A glutamate stood out on one helix of this thioesterase from Dermabacteraceae, with other acidic side chains on one hand and a nonpolar stretch on the other. The starting design, an arginine-rich minibinder of 85 residues, lay against this surface with its first and third helices. All structures and changes in binding described here were computed predictions, and none was measured in a laboratory.

Target sequence: MPSYRLHVPIGALHAGCSPSDVLEQAVLALGTLHVVEQHEVEAPLVAGRRVGRVALRFAVDATTRAAEDAAARHGLAVVIEFLEDTVASIGPDSAVVLPRGEGGRFRPIPATTSR

Starting binder sequence: RRRRRRLSRRARRKLLRRRRRYYRVIYRRVERFESESIEEFLEELRELDPEGRRFIRRFLRRHPHFFSDSFLRHYPEIMEFLDEE

This is the structural model for those sequences.
């Protein structure tokens, strides 16, 4: 059962919401579909600025590699959909990352299936 | 967007409980679409309440890029079905 990570940049917070609220909602949303193994709020430097993001690790249970990747992408879509409706806008699409675990390391896969 | 209501933590959890079913309907098709017919998916959509069908229509319209090319090949048929009210 492969593990994935998703990194979702936090944009503008809805009134009265905090980055910890964003994390809570992301974990709950992803948990409707997949087992969430780890979660945290990060603030990496991107071009010299602190950019907040939620980082989740989750396991996917599916029968083929293509089905696993599609299921992971669907989880990402659900997280984005729910966050935008409840707690925050999402930062730029270019900062959305979907790593897949392979052989003890994580490597990005395309977050979407079409360019 | 015009005025957006602030959602309490309780309201957000209630919303998620309502949406959980709809997210999972889409998920079952994502996981199995490569091996199953569109007809089974449409039957599952037919069994949803009108709110669920409208939610799924909106979700697919907003997030088409997260789905496989084979799923997207059926997108016109799925959206036509969901447009029936």
């Amino acid at each position: 059962m492969p593990s994935y990570r998703l990194h979702v940049p936090i944009g503008a917070l809805h009134a009265g919401c905090s980055p910890s609220d964003v994390l809570e909602q992301a974990v709950l949303a992803l948990g409707t579909l997949h087992v969430v193994e780890q979660h945290e709020v990060e603030a990496p430097l991107v071009a010299g600025r602190r950019v907040g993001r939620v980082a989740l690790r989750f396991a996917v249970d599916a029968t083929t590699r293509a089905a696993e990747d599609a299921a992971a992408r669907h989880g990402l879509a659900v997280v984005i959909e729910f966050l935008e409706d409840t707690v925050a806008s999402i930062g730029p699409d270019s900062a959305v990352v979907l790593p897949r675990g392979e052989g003890g390391r994580f490597r990005p896969i395309p977050a979407t299936t079409s360019r | 967007r015009r005025r957006r209501r602030r959602l309490s933590r309780r309201a957000r959890r209630k919303l998620l409980r309502r949406r959980r079913r709809y997210y999972r309907v889409i998920y079952r098709r994502v996981e199995r679409f490569e091996s199953e017919s569109i007809e089974e998916f449409l039957e599952e959509l037919r069994e949803l309440d009108p709110e669920g069908r409208r939610f799924i229509r909106r979700f697919l319209r907003r997030h088409p890029h997260f789905f496989s090319d084979s799923f997207l090949r059926h997108y016109p048929e799925i959206m036509e079905f969901l447009d029936e009210e």

The glutamate was the target's Glu81. Every mutation below was made in the binder, and each design was compared with its parent, the best design up to that point.

## Design 1: Leu15Pro

For Leu15Pro, the predicted verdict on binding was strongly unfavorable. Leu15, in the first helix, had rested against the target's Phe82, and the variant could not be placed reliably. Proline lacks the amide hydrogen that a helix needs, so it probably disturbed the helix as well as that nonpolar contact.

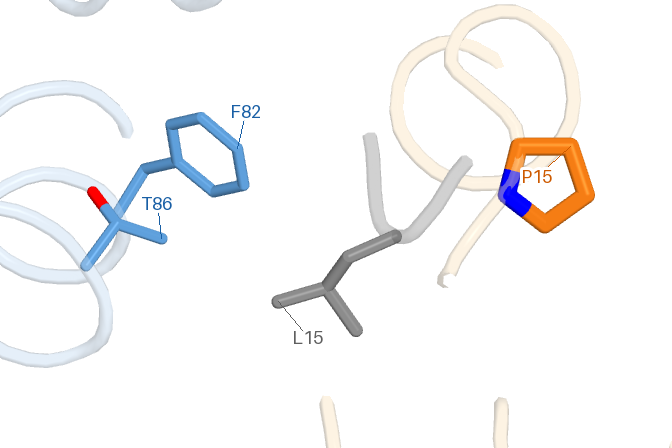
Leu15Pro overlaid on the parent's pose near Phe82 and Thr86, with the old side chain gray, the new one orange and target residues blue. Each close-up shows one of several predicted models, with close polar atoms joined by dashes; the text counts only contacts that most of the models share.

## Design 2: Arg24Tyr, Phe55Met, Phe66Trp

According to the prediction, Arg24Tyr, Phe55Met and Phe66Trp made the binder far worse at holding the target. Arg24 had hydrogen-bonded to the target's Thr32 backbone, Phe55 had leaned on Glu81, and Phe66 had nestled among Arg73, Leu76, Ala77, Ala111 and Thr112. No dependable pose emerged, and no single mutation could be blamed.

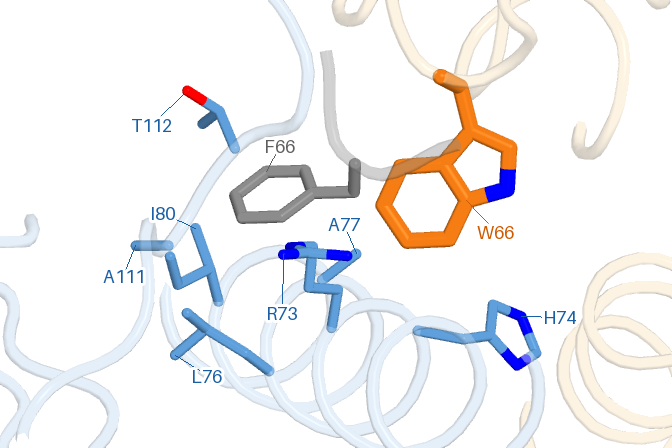
Phe66Trp overlaid on the parent's pose near target Leu76, Ala77 and Ile80.

## Design 3: Arg6His

Predicted binding after Arg6His remained comparable, and the parent was retained. Arg6, in the N-terminal loop, had lain against the target's Ala15, which histidine only grazed. This peripheral contact apparently contributed little.

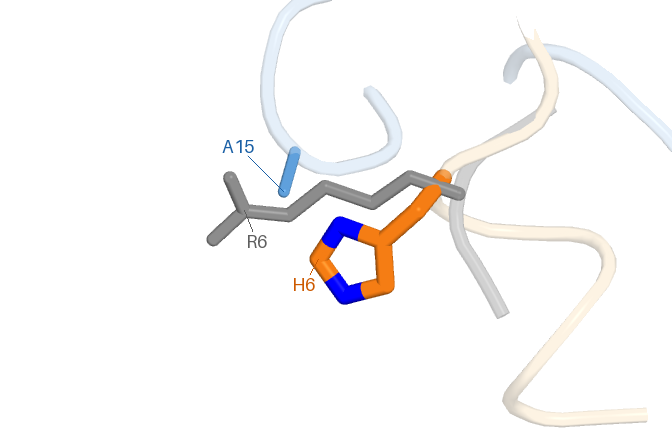
Arg6His beside target Ala15.

## Design 4: Arg4Tyr

Were the binder to take on Arg4Tyr, the expected result would be little change in binding. Arg4 had touched the target's His14, whereas tyrosine merely brushed Ala15. The loop again seemed tolerant of losing a charge, and the mutation was not kept.

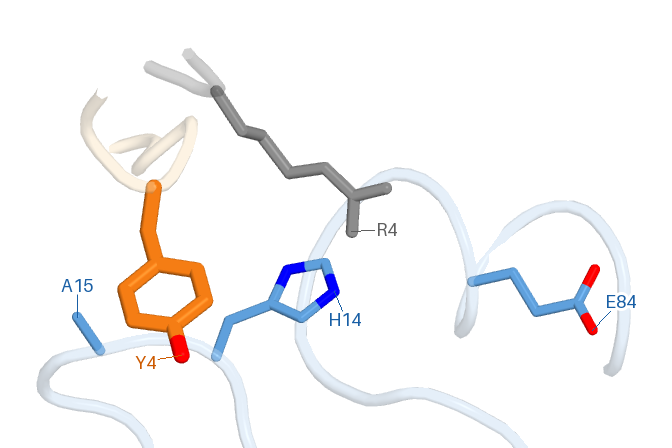
Arg4Tyr near target His14, Ala15 and Glu84.

## Design 5: Phe55Val, Arg62Lys, Phe66Tyr

With Phe55Val, Arg62Lys and Phe66Tyr, predicted affinity worsened sharply. Val55 no longer reached the target's Glu81. Arg62 had formed salt bridges with Glu81, Glu84 and Asp85, but lysine, with its more compact charged group, held only Glu81. Tyr66 left the phenylalanine's site to hydrogen-bond with His74, and the whole binder shifted. Any of these changes to the third helix could have contributed.

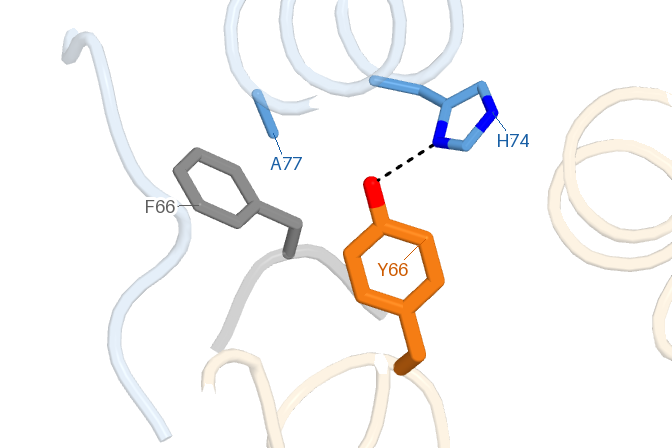
Phe66Tyr near target His74 and Ala77, with the parent overlaid on the new pose.

## Design 6: Arg19His

The computed verdict on binding for Arg19His was strongly unfavorable. From the first helix, Arg19 had paired with the target's Glu81 and Asp85 while lying against Phe82. The variant had no trustworthy pose. Histidine is shorter and mostly uncharged, so it presumably could not span those carboxylates or balance their charge.

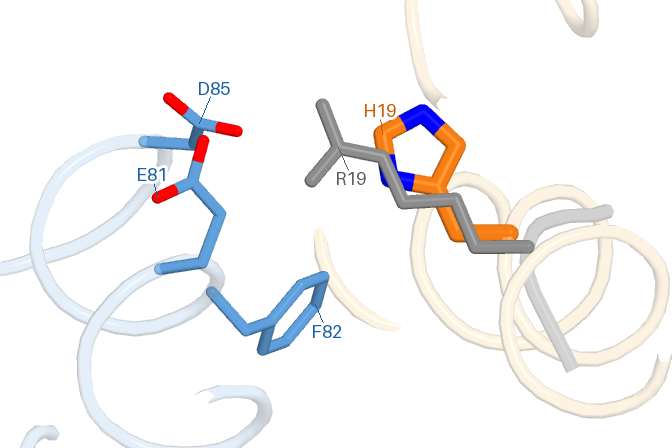
Arg19His near target Glu81, Phe82 and Asp85.

## Design 7: Arg12Tyr, Tyr27Phe, Glu31Val

The prediction had Arg12Tyr, Tyr27Phe and Glu31Val leaving the binder much worse at holding the target. Arg12 had formed a salt bridge with the target's Asp21 and touched Gln25, Thr86 and Val87. Tyr27 had sat among Leu33, His34, Ala71 and His74, while Glu31 had been marginal. Both ends of the first helix's binding face changed together, and no reliable pose remained to show which mattered.

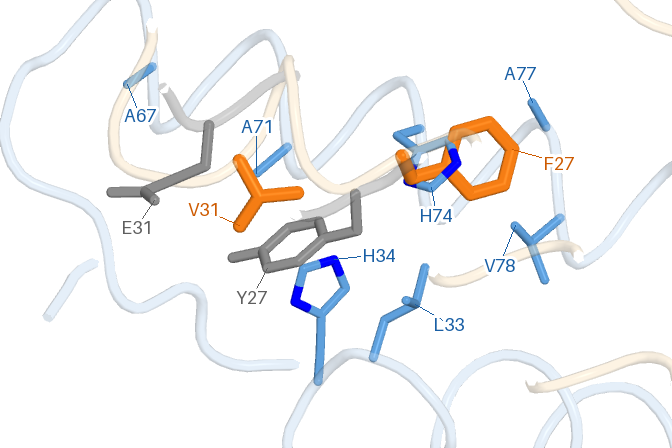
Tyr27Phe and Glu31Val overlaid on the parent's pose near target Leu33, His34, Ala67 and His74.

## Design 8: Tyr27Met, Arg58Tyr, His65Asn

Modelled binding after Tyr27Met, Arg58Tyr and His65Asn deteriorated severely. The mutations removed the ring beside the target's Leu33 and His74, the charge that paired with Glu81, and a histidine that had touched Thr112 and hydrogen-bonded to Thr113 and Ser114. The variant's placement was uncertain, and the effects could not be separated.

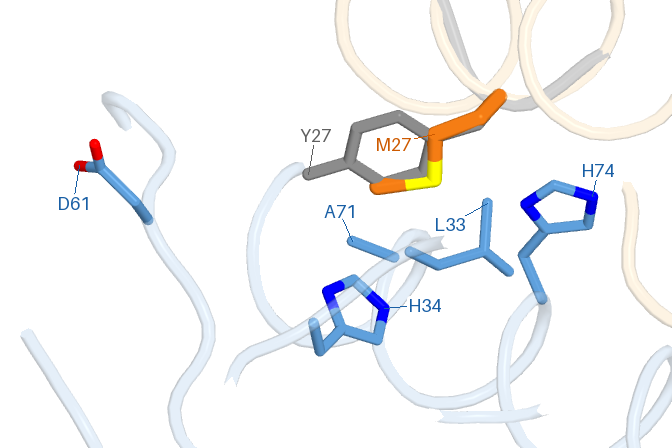
Tyr27Met near target Leu33, His34, Ala71 and His74.

## Design 9: Ser68Pro

Were the binder to adopt Ser68Pro, the predicted result would be an improvement in binding. Ser68, in the loop after the third helix, had only skimmed the target's Thr113, whereas proline settled against Ala70. Elsewhere, the binder's Phe66 reached Ile80, and Tyr23 replaced His63 as a hydrogen-bond partner of Glu81. Proline probably helped by stiffening the loop and offering a small nonpolar surface. This design became the parent.

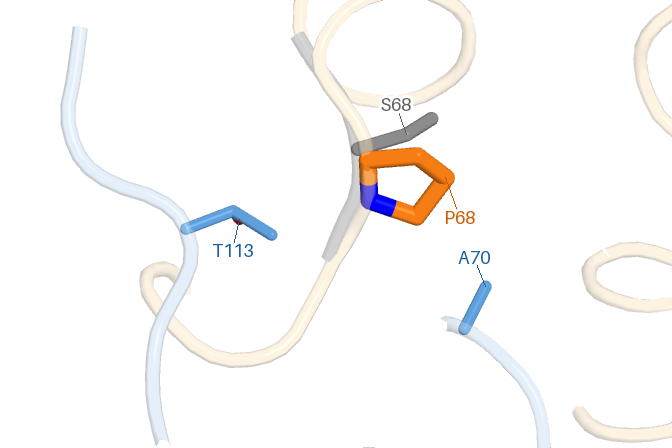
Ser68Pro near target Ala70 and Thr113.

## Design 10: Arg12Lys, Phe59Tyr, Pro68Arg

With Arg12Lys, Phe59Tyr and Pro68Arg, predicted affinity fell steeply. Lys12 preserved the contacts with the target's Gln25, Thr86 and Val87. Tyr59 gained hydrogen bonds to His74 but lost Val78, and Arg68 gave up Ala70 without finding a lasting partner. The binder's Arg19 also lost its salt bridge with Glu81. The new hydrogen bonds evidently did not compensate.

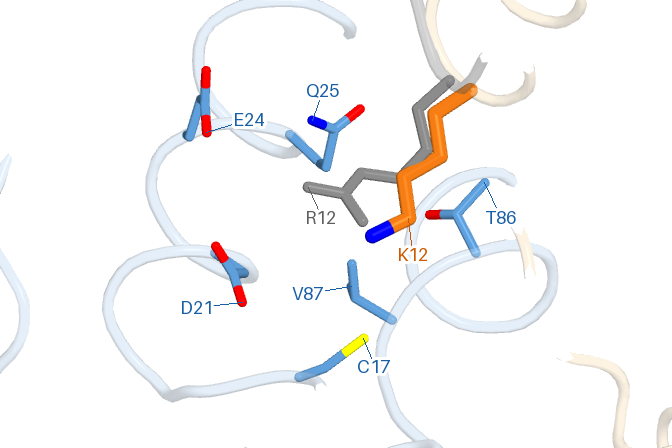
Arg12Lys near target Asp21, Gln25, Thr86 and Val87.

## Design 11: Arg20His, Arg24Thr, Phe66Asp

For Arg20His, Arg24Thr and Phe66Asp, the modelled verdict on binding was heavily unfavorable. His20 stayed against the target's Thr32 and picked up the backbone hydrogen bond that the short Thr24 could not make. Asp66 kept only Arg73, abandoning Leu76, Ala77, Ile80, Ala111 and Thr112. A carboxylate is poorly suited to such a nonpolar patch, making it a plausible cause, although it was not tested alone.

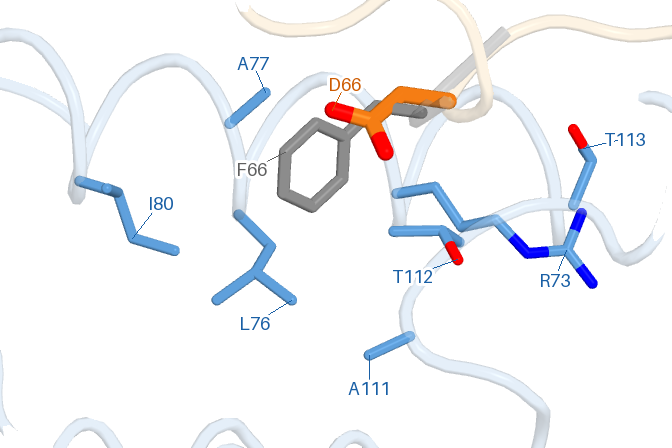
Phe66Asp near target Arg73, Leu76, Ala77 and Ile80.

## Design 12: Arg12His, Val30Phe, Glu31Asp

According to the prediction, Arg12His, Val30Phe and Glu31Asp greatly weakened the binder's hold on the target. Arg12 had lain along the target's Gln25, Thr86 and Val87, Val30 had met Ala70, and Glu31 had scarcely made contact. Lost reach at position 12 or crowding at position 30 might have been responsible, but no credible pose was available to decide.

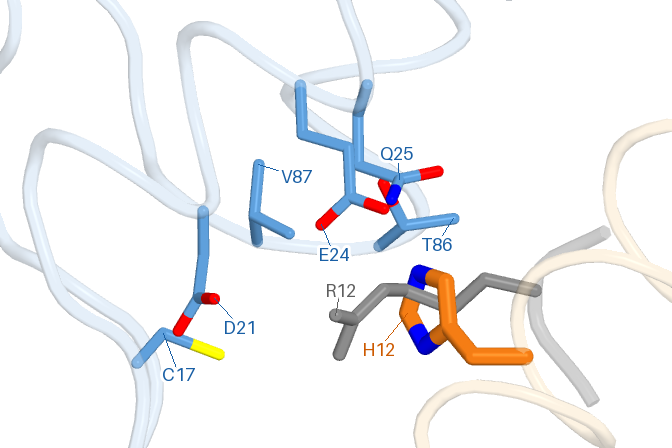
Arg12His near target Asp21, Gln25, Thr86 and Val87.

## Design 13: Phe59Tyr

Predicted binding after Phe59Tyr alone deteriorated. Phe59, in the third helix, had covered the target's His74, Ala77, Val78 and Glu81, and tyrosine retained only His74 and Ala77. Both here and in design 10, it lost Val78, suggesting that the added hydroxyl drew the ring away from a good nonpolar fit.

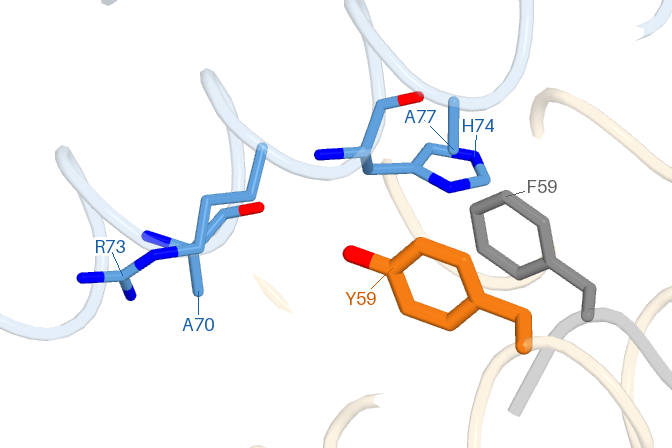
Phe59Tyr near target His74 and Ala77, with the parent overlaid on the new pose.

## Design 14: Pro68Arg

Were the binder to take on Pro68Arg alone, the expected result would be a large loss of binding. The contact with the target's Ala70 vanished with nothing steady in its place, and the binder's Arg62 lost its salt bridge with Asp85. Like the original serine, arginine lacked proline's rigidity and its fit against Ala70. This mutation could account for much of the decline in design 10.

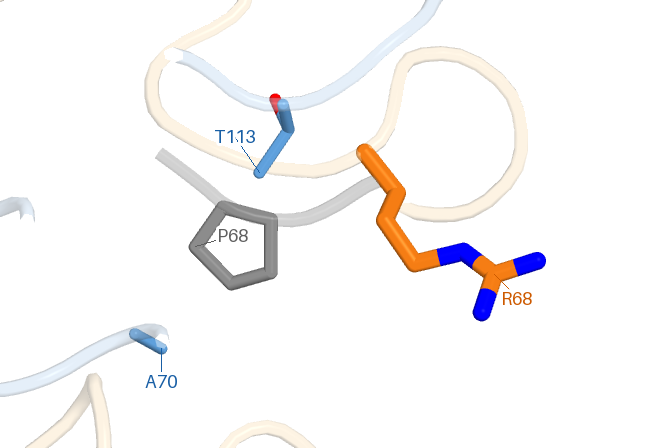
Pro68Arg near target Ala70 and Thr113.

## Design 15: Arg5Glu

With Arg5Glu, predicted affinity was maintained. Neither residue made a persistent contact with the target from the N-terminal loop, which probably explained why reversing the charge mattered so little. The parent was unchanged.

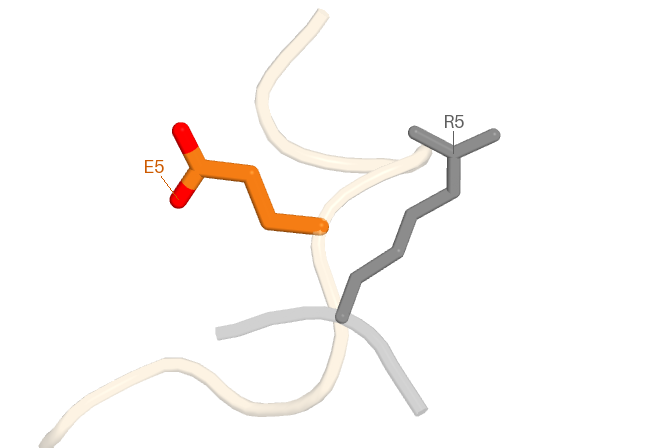
Arg5Glu, with no target residue close enough to be drawn.

## Design 16: His63Phe

For His63Phe, the predicted verdict on binding was neutral. Phenylalanine kept the histidine's contacts with the target's Ala77 and Glu81 and added Ile80. Meanwhile, the binder's Arg58 and Arg62 lost their salt bridges with Glu81, and Arg62 also lost Asp85. Better packing may have been offset by poorer charge pairing, and the mutation was not carried forward.

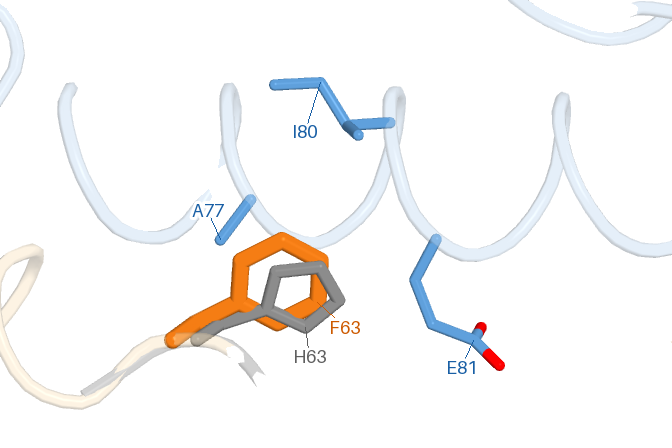
His63Phe near target Ala77, Ile80 and Glu81.

## Design 17: Pro64Arg, His65Arg, Phe67Ala

According to the prediction, Pro64Arg, His65Arg and Phe67Ala made the binder better at holding the target. At the end of the third helix, Arg65 preserved the contact with the target's Thr112 and the backbone hydrogen bonds to Thr113, and added a salt bridge with Asp93. Ala67 kept its backbone bond to Thr113, which needed no ring, while position 64 remained off the interface. The salt bridge offered a likely explanation, but the mutations were not separated. All three passed into the new parent.

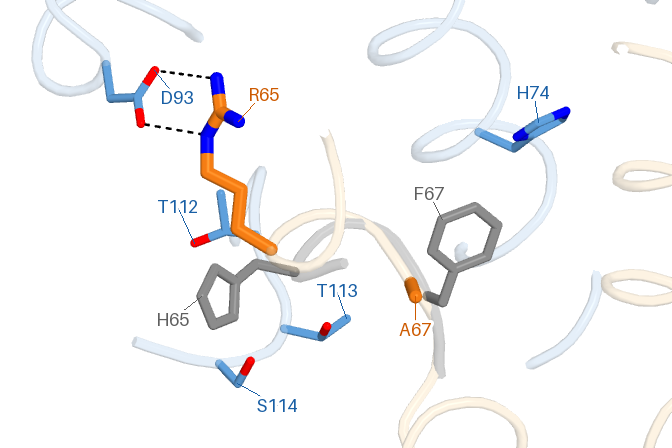
His65Arg and Phe67Ala near target Asp93, Thr112 and Thr113.

## Design 18: Arg24Asn, Glu31Gly, Arg65Gln

Computed binding after Arg24Asn, Glu31Gly and Arg65Gln deteriorated greatly, and the binder could not be positioned with confidence. Asparagine shortened the side chain that had reached the target's Thr32 backbone, glutamine removed the charge facing Asp93, and glycine may have loosened the first helix. Their individual shares remained unknown.

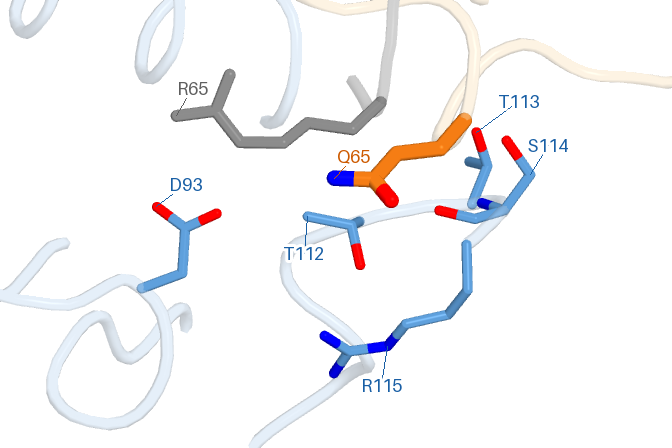
Arg65Gln overlaid on the parent's pose near target Asp93, Thr112 and Thr113.

## What the predictions favored

The best design was design 17, carrying Pro64Arg, His65Arg, Phe67Ala and Ser68Pro. It was predicted to bind better than the starting design, with a confidently modelled interface.

Final binder sequence: RRRRRRLSRRARRKLLRRRRRYYRVIYRRVERFESESIEEFLEELRELDPEGRRFIRRFLRRHRRFAPDSFLRHYPEIMEFLDEE

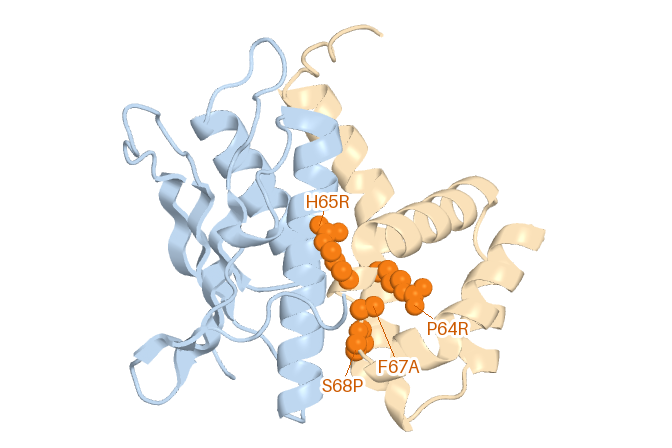
The final complex, with the target pale blue, the binder pale orange and side chains that differ from the start as orange spheres.

The predictions favored long, positive side chains opposite the target's acids. The clearest case was the binder's Arg19, facing Glu81 and Asp85. In the final model, Arg62 also served that cluster, Arg9, Arg12 and Arg13 met Asp21 or Glu24, and Arg65 reached Asp93.

Between these charges, the favored design offered nonpolar surfaces: Leu15 and Leu16 against the target's Phe82, Tyr27 by Leu33 and His74, Phe59 over Ala77 and Val78, and Phe66 against Leu76 and Ile80. Proline was preferred at position 68, beside Ala70, with the neighboring backbone hydrogen-bonded to Thr113. Positions 4 to 6 and 63 tolerated the substitutions tried.

The predictions argued against proline at position 15, histidine at 19, tyrosine at 59 and arginine at 68. Replacing Arg12, Arg24, Tyr27 or Phe66 also looked risky, although that evidence came only from combined mutations.